The nanobody covered a strand edge and the neighbouring helix of its target, a HicB family toxin-antitoxin system antitoxin from Cyanophyceae.

Target sequence: MTLIANYVKRYSYLVEYSTEDEAYLARCVELGIVAHGETQEEALAAIKTATKVHLQMLKEDSEPLPEPLSLQRFSGKLNLRMSPEKHREIVLRAKALGVSINYYINSRL

Starting nanobody: QVQLQESGGGLVQAGGSLRLSCAASGSIVRDNDVTWYRQAPGKQREWVATMQSNSAKAYASSVEGRFTLSRDNAKNTVYLQMNSLKPEDTAVYYCNLDTKKGKYWGQGTQVTVSS

Here is the predicted structure of the unmutated complex.
Amino acid sequence: MTLIANYVKRYSYLVEYSTEDEAYLARCVELGIVAHGETQEEALAAIKTATKVHLQMLKEDSEPLPEPLSLQRFSGKLNLRMSPEKHREIVLRAKALGVSINYYINSRL
Amino acid sequence: QVQLQESGGGLVQAGGSLRLSCAASGSIVRDNDVTWYRQAPGKQREWVATMQSNSAKAYASSVEGRFTLSRDNAKNTVYLQMNSLKPEDTAVYYCNLDTKKGKYWGQGTQVTVSS
């Protein structure tokens, strides 16, 4: 199995109906591309085809292929930036509930 | 002897529209994947949209909802309707015909979106 075929198999695809487009949309999250189909199956097939073409172009251009999210490691630690007003609100709400800021944020996701 | 000719580029104000054409000779657009790419000065080439041979359409998320592919088989031409244009859409747009015998490129058409 080629690297491209392996990645196409493991990328994250989201399929949903769009009333605006009157069609099913399939999105490849890692590549930031979308395909349309009249059914969920057609949209999924179209996005996998487009994904393969996109990866072939990146390879031909000697650009790195985005690694599937499913193959990446996540520490669970991140730096979060927000407005001062939102920061104050989170501190206030966490204190009012008697919980940590981390707990409060996680409970609202 | 496959030849592709892009047309329809130009200067437009932000929020405006343009329709690009990719007309082919020596090969049938209906039977092949036709892809639009763009390249801004000093930037890497960016994939924009593909009209697949089975008529399925795929778009980069940055243009989805604003750009629409269509095909006129009688004129052997694929179109890219570009609405709600933004300054970041400024680039040379190229069409590519992907056949079993090879990939063929047009010369490109300049799109400039002023703020």
């Amino acid at each position: 199995m080629t690297l491209i075929a392996n990645y196409v198999k493991r990328y994250s695809y989201l399929v949903e109906y769009s009333t605006e487009d009157e069609a099913y949309l399939a999105r490849c999250v890692e590549l930031g591309i979308v395909a349309h189909g009249e059914t969920q199956e057609e949209a999924l097939a179209a996005i996998k085809t487009a994904t393969k073409v996109h990866l072939q172009m990146l390879k031909e251009d000697s650009e790195p292929l985005p690694e599937p999210l499913s193959l990446q490691r996540f520490s669970g630690k991140l730096n979060l930036r927000m407005s001062p007003e939102k920061h104050r609100e989170i501190v206030l709400r966490a204190k009012a509930l008697g919980v940590s800021i981390n707990y409060y944020i996680n409970s609202r996701l | 002897q496959v030849q592709l000719q892009e047309s329809g580029g130009g200067l437009v104000q932000a929020g405006g529209s343009l329709r690009l054409s990719c007309a082919a000779s020596g090969s049938i657009v209906r039977d092949n994947d036709v892809t639009w790419y763009r390249q801004a000065p000093g930037k890497q080439r960016e994939w924009v949209a593909t009209m697949q041979s089975n008529s399925a359409k795929a778009y980069a998320s940055s243009v989805e909802g604003r750009f629409t592919l269509s095909r006129d088989n009688a004129k052997n031409t694929v179109y890219l309707q570009m609405n709600s244009l933004k300054p970041e859409d400024t680039a040379v747009y190229y069409c590519n015909l992907d056949t079993k015998k090879g990939k063929y490129w047009g010369q490109g058409t300049q799109v400039t979106v002023s703020s």

Numbering runs sequentially along each chain, not by an antibody scheme. The binder's CDR2 paired with the target strand at Val34 and His36, while its framework Tyr37 and Trp47 lay against target Met57 on the helix. All structures and shifts in binding were computed predictions, and none was checked by experiment.

## Design 1: Lys57→Leu

Binder Lys57, in CDR2, shared a backbone hydrogen bond with target His36. With leucine there, the complex was predicted to form less readily, so the starting nanobody remained the running best. The backbone bond survived, leaving the loss unexplained by contacts.

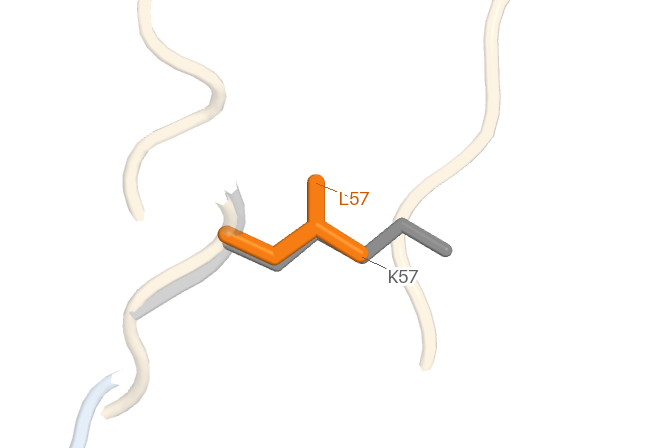
Binder Lys57→Leu, with the old side chain gray and the new orange; target residues, blue in other close-ups, are too distant to appear. These views use one predicted model apiece and draw its polar contacts as dashes; the discussion ignores those that don't recur across predictions.

## Design 2: Tyr59→Glu

Binder Tyr59, in CDR2, paired backbones with target Val34 and leaned on His36. The glutamate variant was predicted to bind more tightly and became the running best. Glu59 kept the pairing and rested against Val34, while binder Glu64 no longer sat near target Asp21. Relief of that like-charge repulsion may have helped.

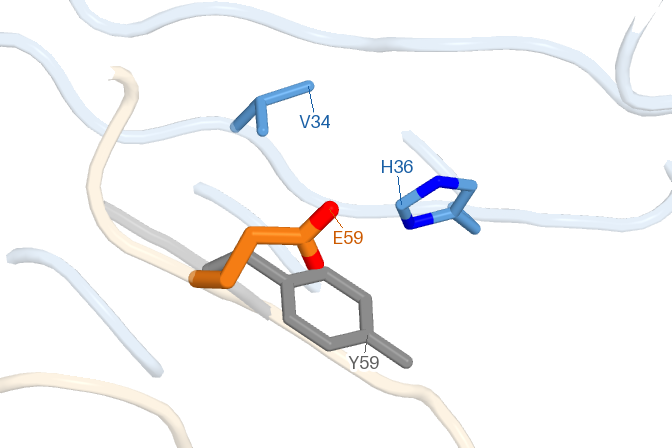
Binder Tyr59→Glu beside target Val34 and His36.

## Design 3: Glu59→Asp

This substitution shortened binder Glu59, which touched target Val34, by one methylene. It appeared highly detrimental to predicted binding. The binder could no longer be placed reliably, suggesting that negative charge was insufficient without glutamate's reach or its greater tolerance for strand geometry.

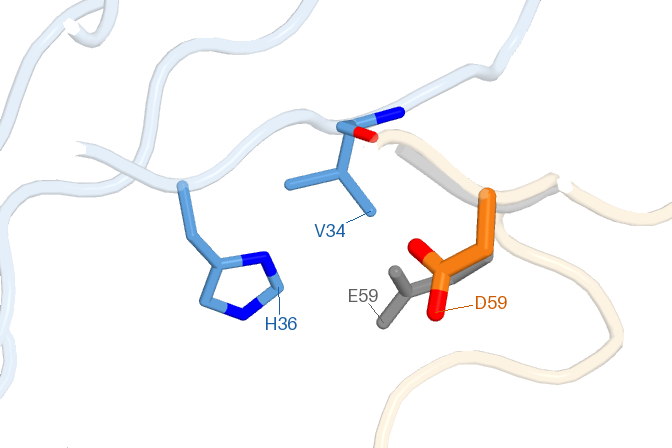
Binder Glu59→Asp beside target Val34 and His36.

## Design 4: Gln52→Glu

Binder Gln52, in CDR2, lay against target Ala46 and Thr49 and hydrogen-bonded to the Ala46 backbone. The takeaway for glutamate was that computed binding deteriorated sharply. No dependable complex emerged. Glutamate probably could not replace the amide as a hydrogen-bond donor, and its charge may have been costly to bury.

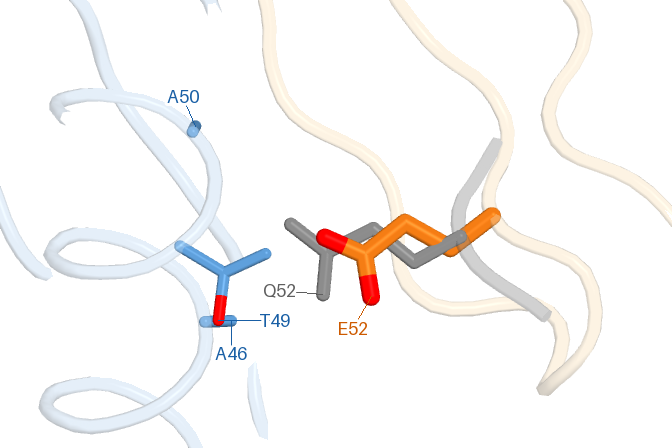
Binder Gln52→Glu near target Ala46, Thr49 and Ala50.

## Design 5: Glu59→Asn

Asparagine was logged in place of binder Glu59, the partner of target Val34. Predicted affinity worsened. Asn59 retained only the backbone bond. Binder Glu64 lost its Val34 contact and its salt bridge with target Arg27, nearing Asp21 again, and binder Trp47 lost target His54. The shorter, neutral side chain seemed to unsettle the surrounding interface.

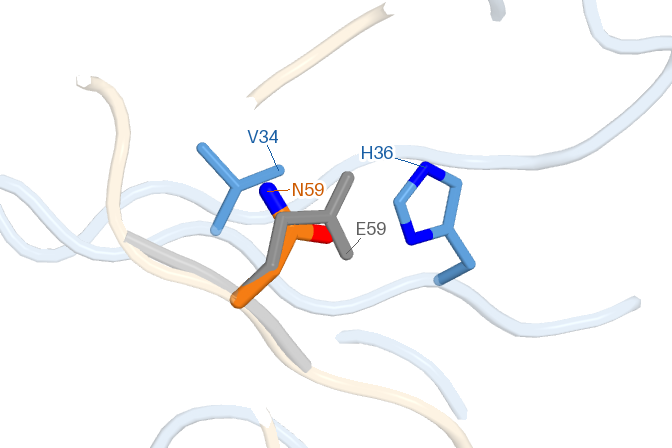
Binder Glu59→Asn beside target Val34 and His36.

## Design 6: Glu59→Ala

Binder Glu59, lying against target Val34, was trimmed to alanine. The complex was expected to form far less readily. The backbone bond persisted, but the packing vanished and binder Glu64 again approached target Asp21. Backbone pairing alone was apparently not enough.

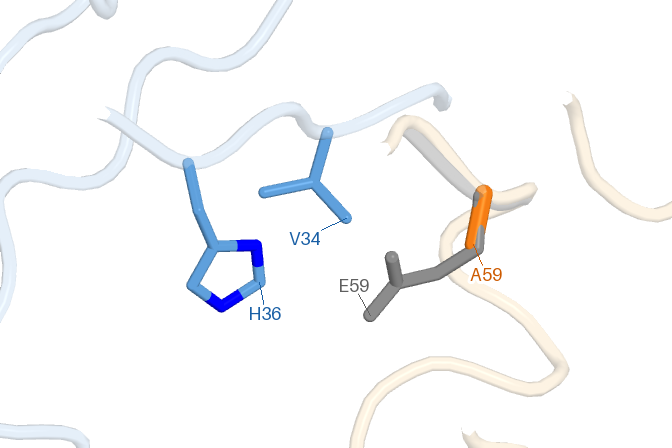
Binder Glu59→Ala beside target Val34 and His36.

## Design 7: Ala58→Met and Glu59→Leu

Binder Ala58 and Glu59, CDR2 neighbours touching target Ala35 and Val34 respectively, became methionine and leucine. The variant was predicted to bind much more loosely than the running best. Its placement was uncertain. Crowding at 58 or loss of the glutamate could each have contributed.

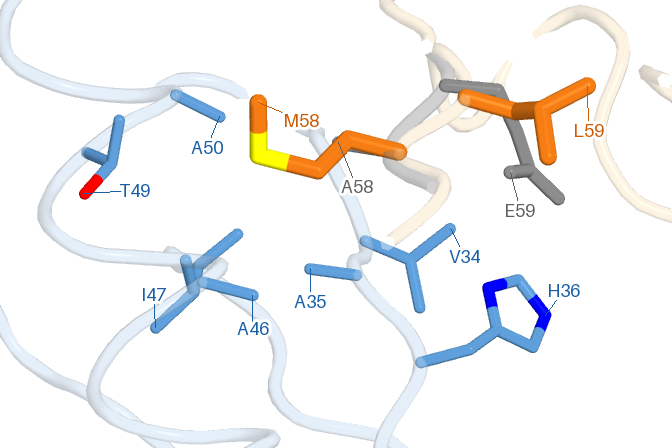
Binder Ala58→Met and Glu59→Leu, overlaid on the earlier design's pose, near target Val34, Ala35, His36 and Ala50.

## Design 8: Ala56→Ser

Binder Ala56, in CDR2, only grazed target His36 and Ala46. Serine appeared inconsequential for predicted binding and was not kept. It brushed the same residues just as lightly, so the hydroxyl probably found no useful partner.

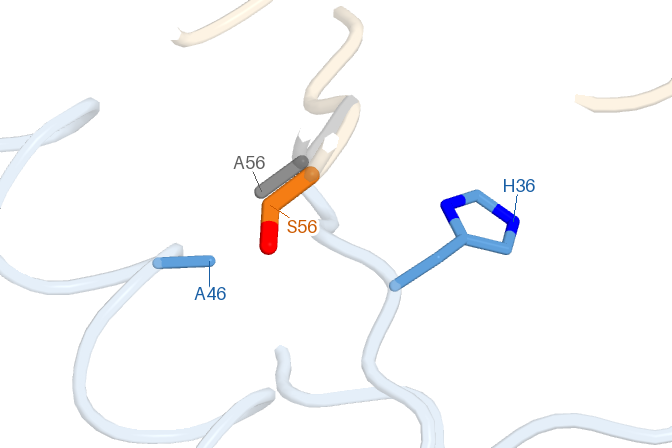
Binder Ala56→Ser near target His36 and Ala46.

## Design 9: Lys57→Leu and Lys103→Leu

Leucine replaced both binder Lys57, backbone-paired with target His36, and CDR3 Lys103, salt-bridged to target Glu60. The takeaway was a steep deterioration in modelled binding. No trustworthy arrangement was found. Since Lys57→Leu alone had cost less, losing the salt bridge likely added to the damage.

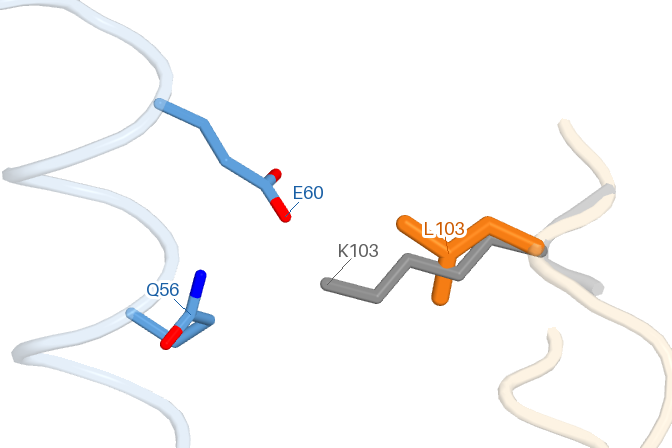
Binder Lys103→Leu, overlaid on the earlier design's pose, near target Gln56 and Glu60.

## Design 10: Gln52→Leu and Glu59→Tyr

Leucine was logged for binder Gln52, which met target Ala46 and Thr49, along with tyrosine for binder Glu59, which met target Val34. Predicted affinity fell. Leu52 kept the packing but lost the hydrogen bond. Tyr59 returned to target His36, binder Glu64 neared target Asp21, and binder Lys103 gained packing against target Glu60. Undoing the earlier gain at 59 could explain the decline, so leucine's own effect remained unclear.

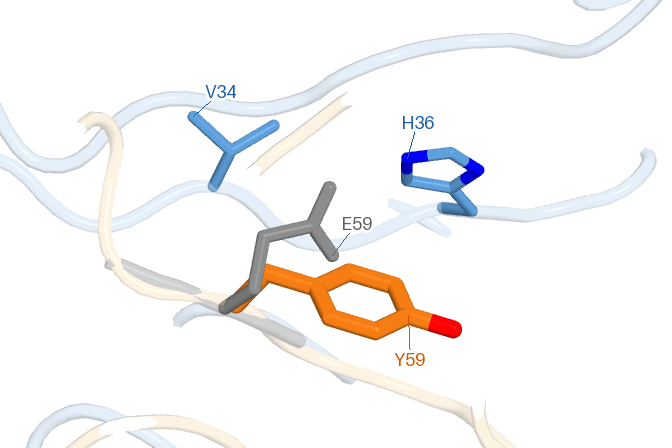
Binder Glu59→Tyr beside target Val34 and His36.

## Design 11: Lys103→His

Binder Lys103 formed a salt bridge with target Glu60. With histidine instead, the complex was predicted to form less readily. His103 made no lasting target contact, probably because it was shorter and mostly uncharged.

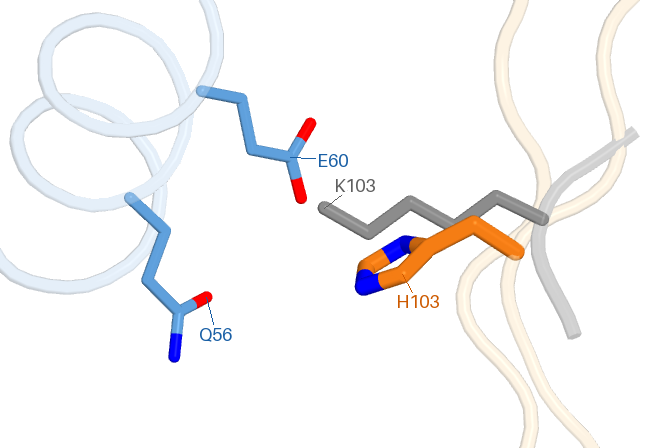
Binder Lys103→His near target Gln56 and Glu60.

## Design 12: Ala58→Tyr

The methyl of binder Ala58 sat against target Ala35. The tyrosine variant was computed to bind far more loosely than the running best. It settled into no convincing position, suggesting that the ring lacked room beside the target's strand and helix.

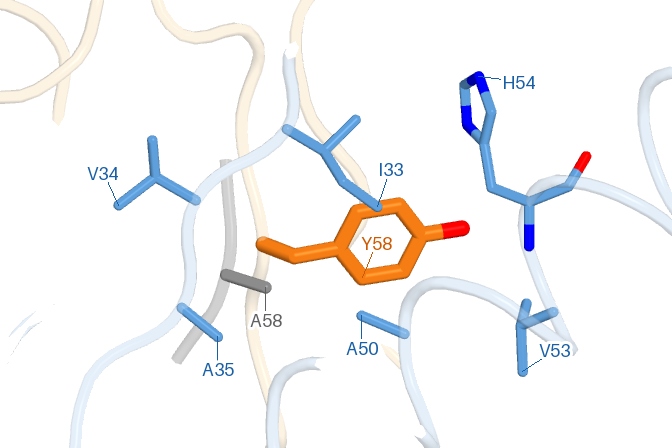
Binder Ala58→Tyr among target Ile33, Val34, Ala35, Ala50, Val53 and His54.

## Design 13: Ser55→Gly and Lys101→Gly

Neither binder Ser55, in CDR2, nor Lys101, in CDR3, touched the target consistently. Changing both to glycine appeared beneficial to predicted binding, and the pair joined Glu59 in the running best. Neither glycine gained a stable contact, so contacts did not explain the result. The loops may have turned more easily, but neither substitution could be credited alone.

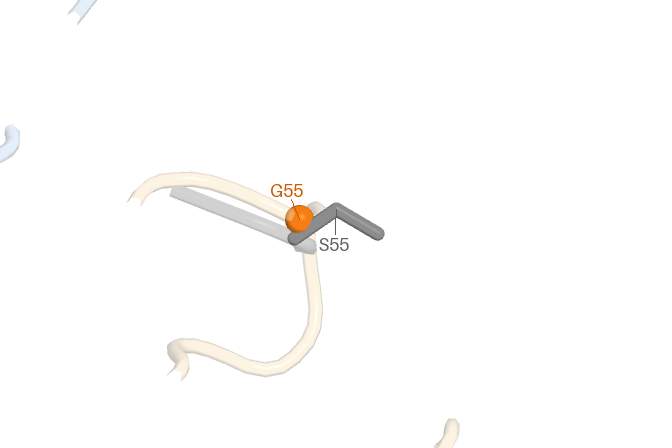
Binder Ser55→Gly, with no target residue near enough to draw.

## Design 14: Ala58→Phe

Phenylalanine replaced binder Ala58, opposite target Ala35. The takeaway was that predicted binding deteriorated severely. The complex could not be modelled with confidence. As tyrosine had behaved alike, bulk was a likelier cause than its hydroxyl.

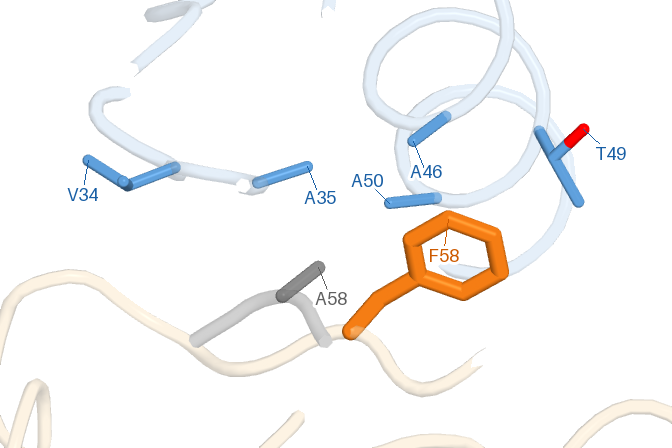
Binder Ala58→Phe among target Val34, Ala35, Ala46, Thr49 and Ala50.

## Design 15: Ala58→Met and Lys103→Asn

Methionine was logged for binder Ala58, against target Ala35, and asparagine for binder Lys103, the partner of target Glu60. Computed affinity worsened greatly. No reliable binding geometry emerged. Crowding and a lost salt bridge were both plausible, but their shares could not be separated.

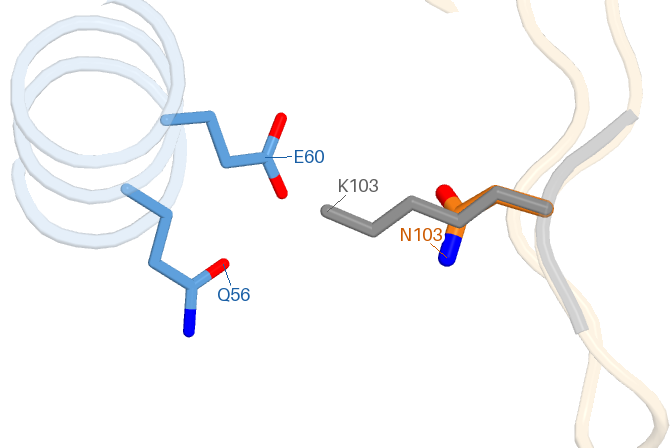
Binder Lys103→Asn, overlaid on the earlier design's pose, near target Gln56 and Glu60.

## Design 16: Thr50→Met

Binder Thr50, in CDR2, had no persistent target contact. With methionine there, the complex was predicted to form more readily, and the substitution was kept. Met50 nestled against target Ala50 and Val53. Its longer, flexible side chain probably filled a nonpolar gap that threonine could not span.

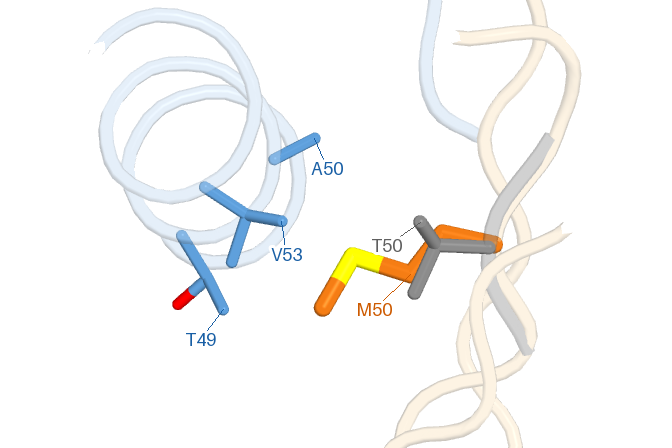
Binder Thr50→Met near target Thr49, Ala50 and Val53.

## What the predictions favored

The best design overall carried Thr50→Met, Ser55→Gly, Tyr59→Glu and Lys101→Gly. It was predicted to bind far better than the start, with a confidently modelled interface.

Final nanobody: QVQLQESGGGLVQAGGSLRLSCAASGSIVRDNDVTWYRQAPGKQREWVAMMQSNGAKAEASSVEGRFTLSRDNAKNTVYLQMNSLKPEDTAVYYCNLDTKGGKYWGQGTQVTVSS

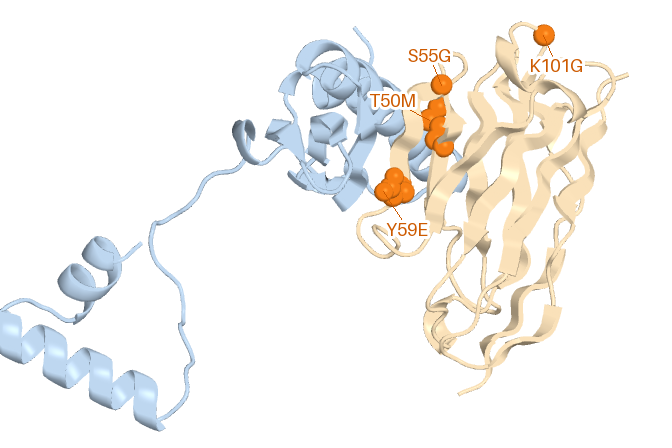
The whole final complex, with the target pale blue, the binder pale orange and side chains differing from the start as orange spheres.

Along the strand edge, the favored design paired the backbones of binder Lys57, Glu59 and Ser61 with target His36, Val34 and Gly32. Side chains still mattered: lysine outdid leucine at 57, and glutamate led everything tried at 59, where in the final model it also hydrogen-bonded to target His36. Nearby, binder Glu64 bridged to target Arg27.

Along the helix, the predictions favored nonpolar reach at binder position 50, beside the aromatic Tyr37 and Trp47, and a neutral amide at 52. Binder Lys103 and Arg45 supplied positive charge for the target's Glu60 and Asp61 patch, though the framework positions were never varied. Glycines at binder 55 and 101 helped as a pair.

The predictions argued against bulky replacements for binder Ala58, short side chains at 59, an acid at 52, and giving up the long, positive side chain at 103.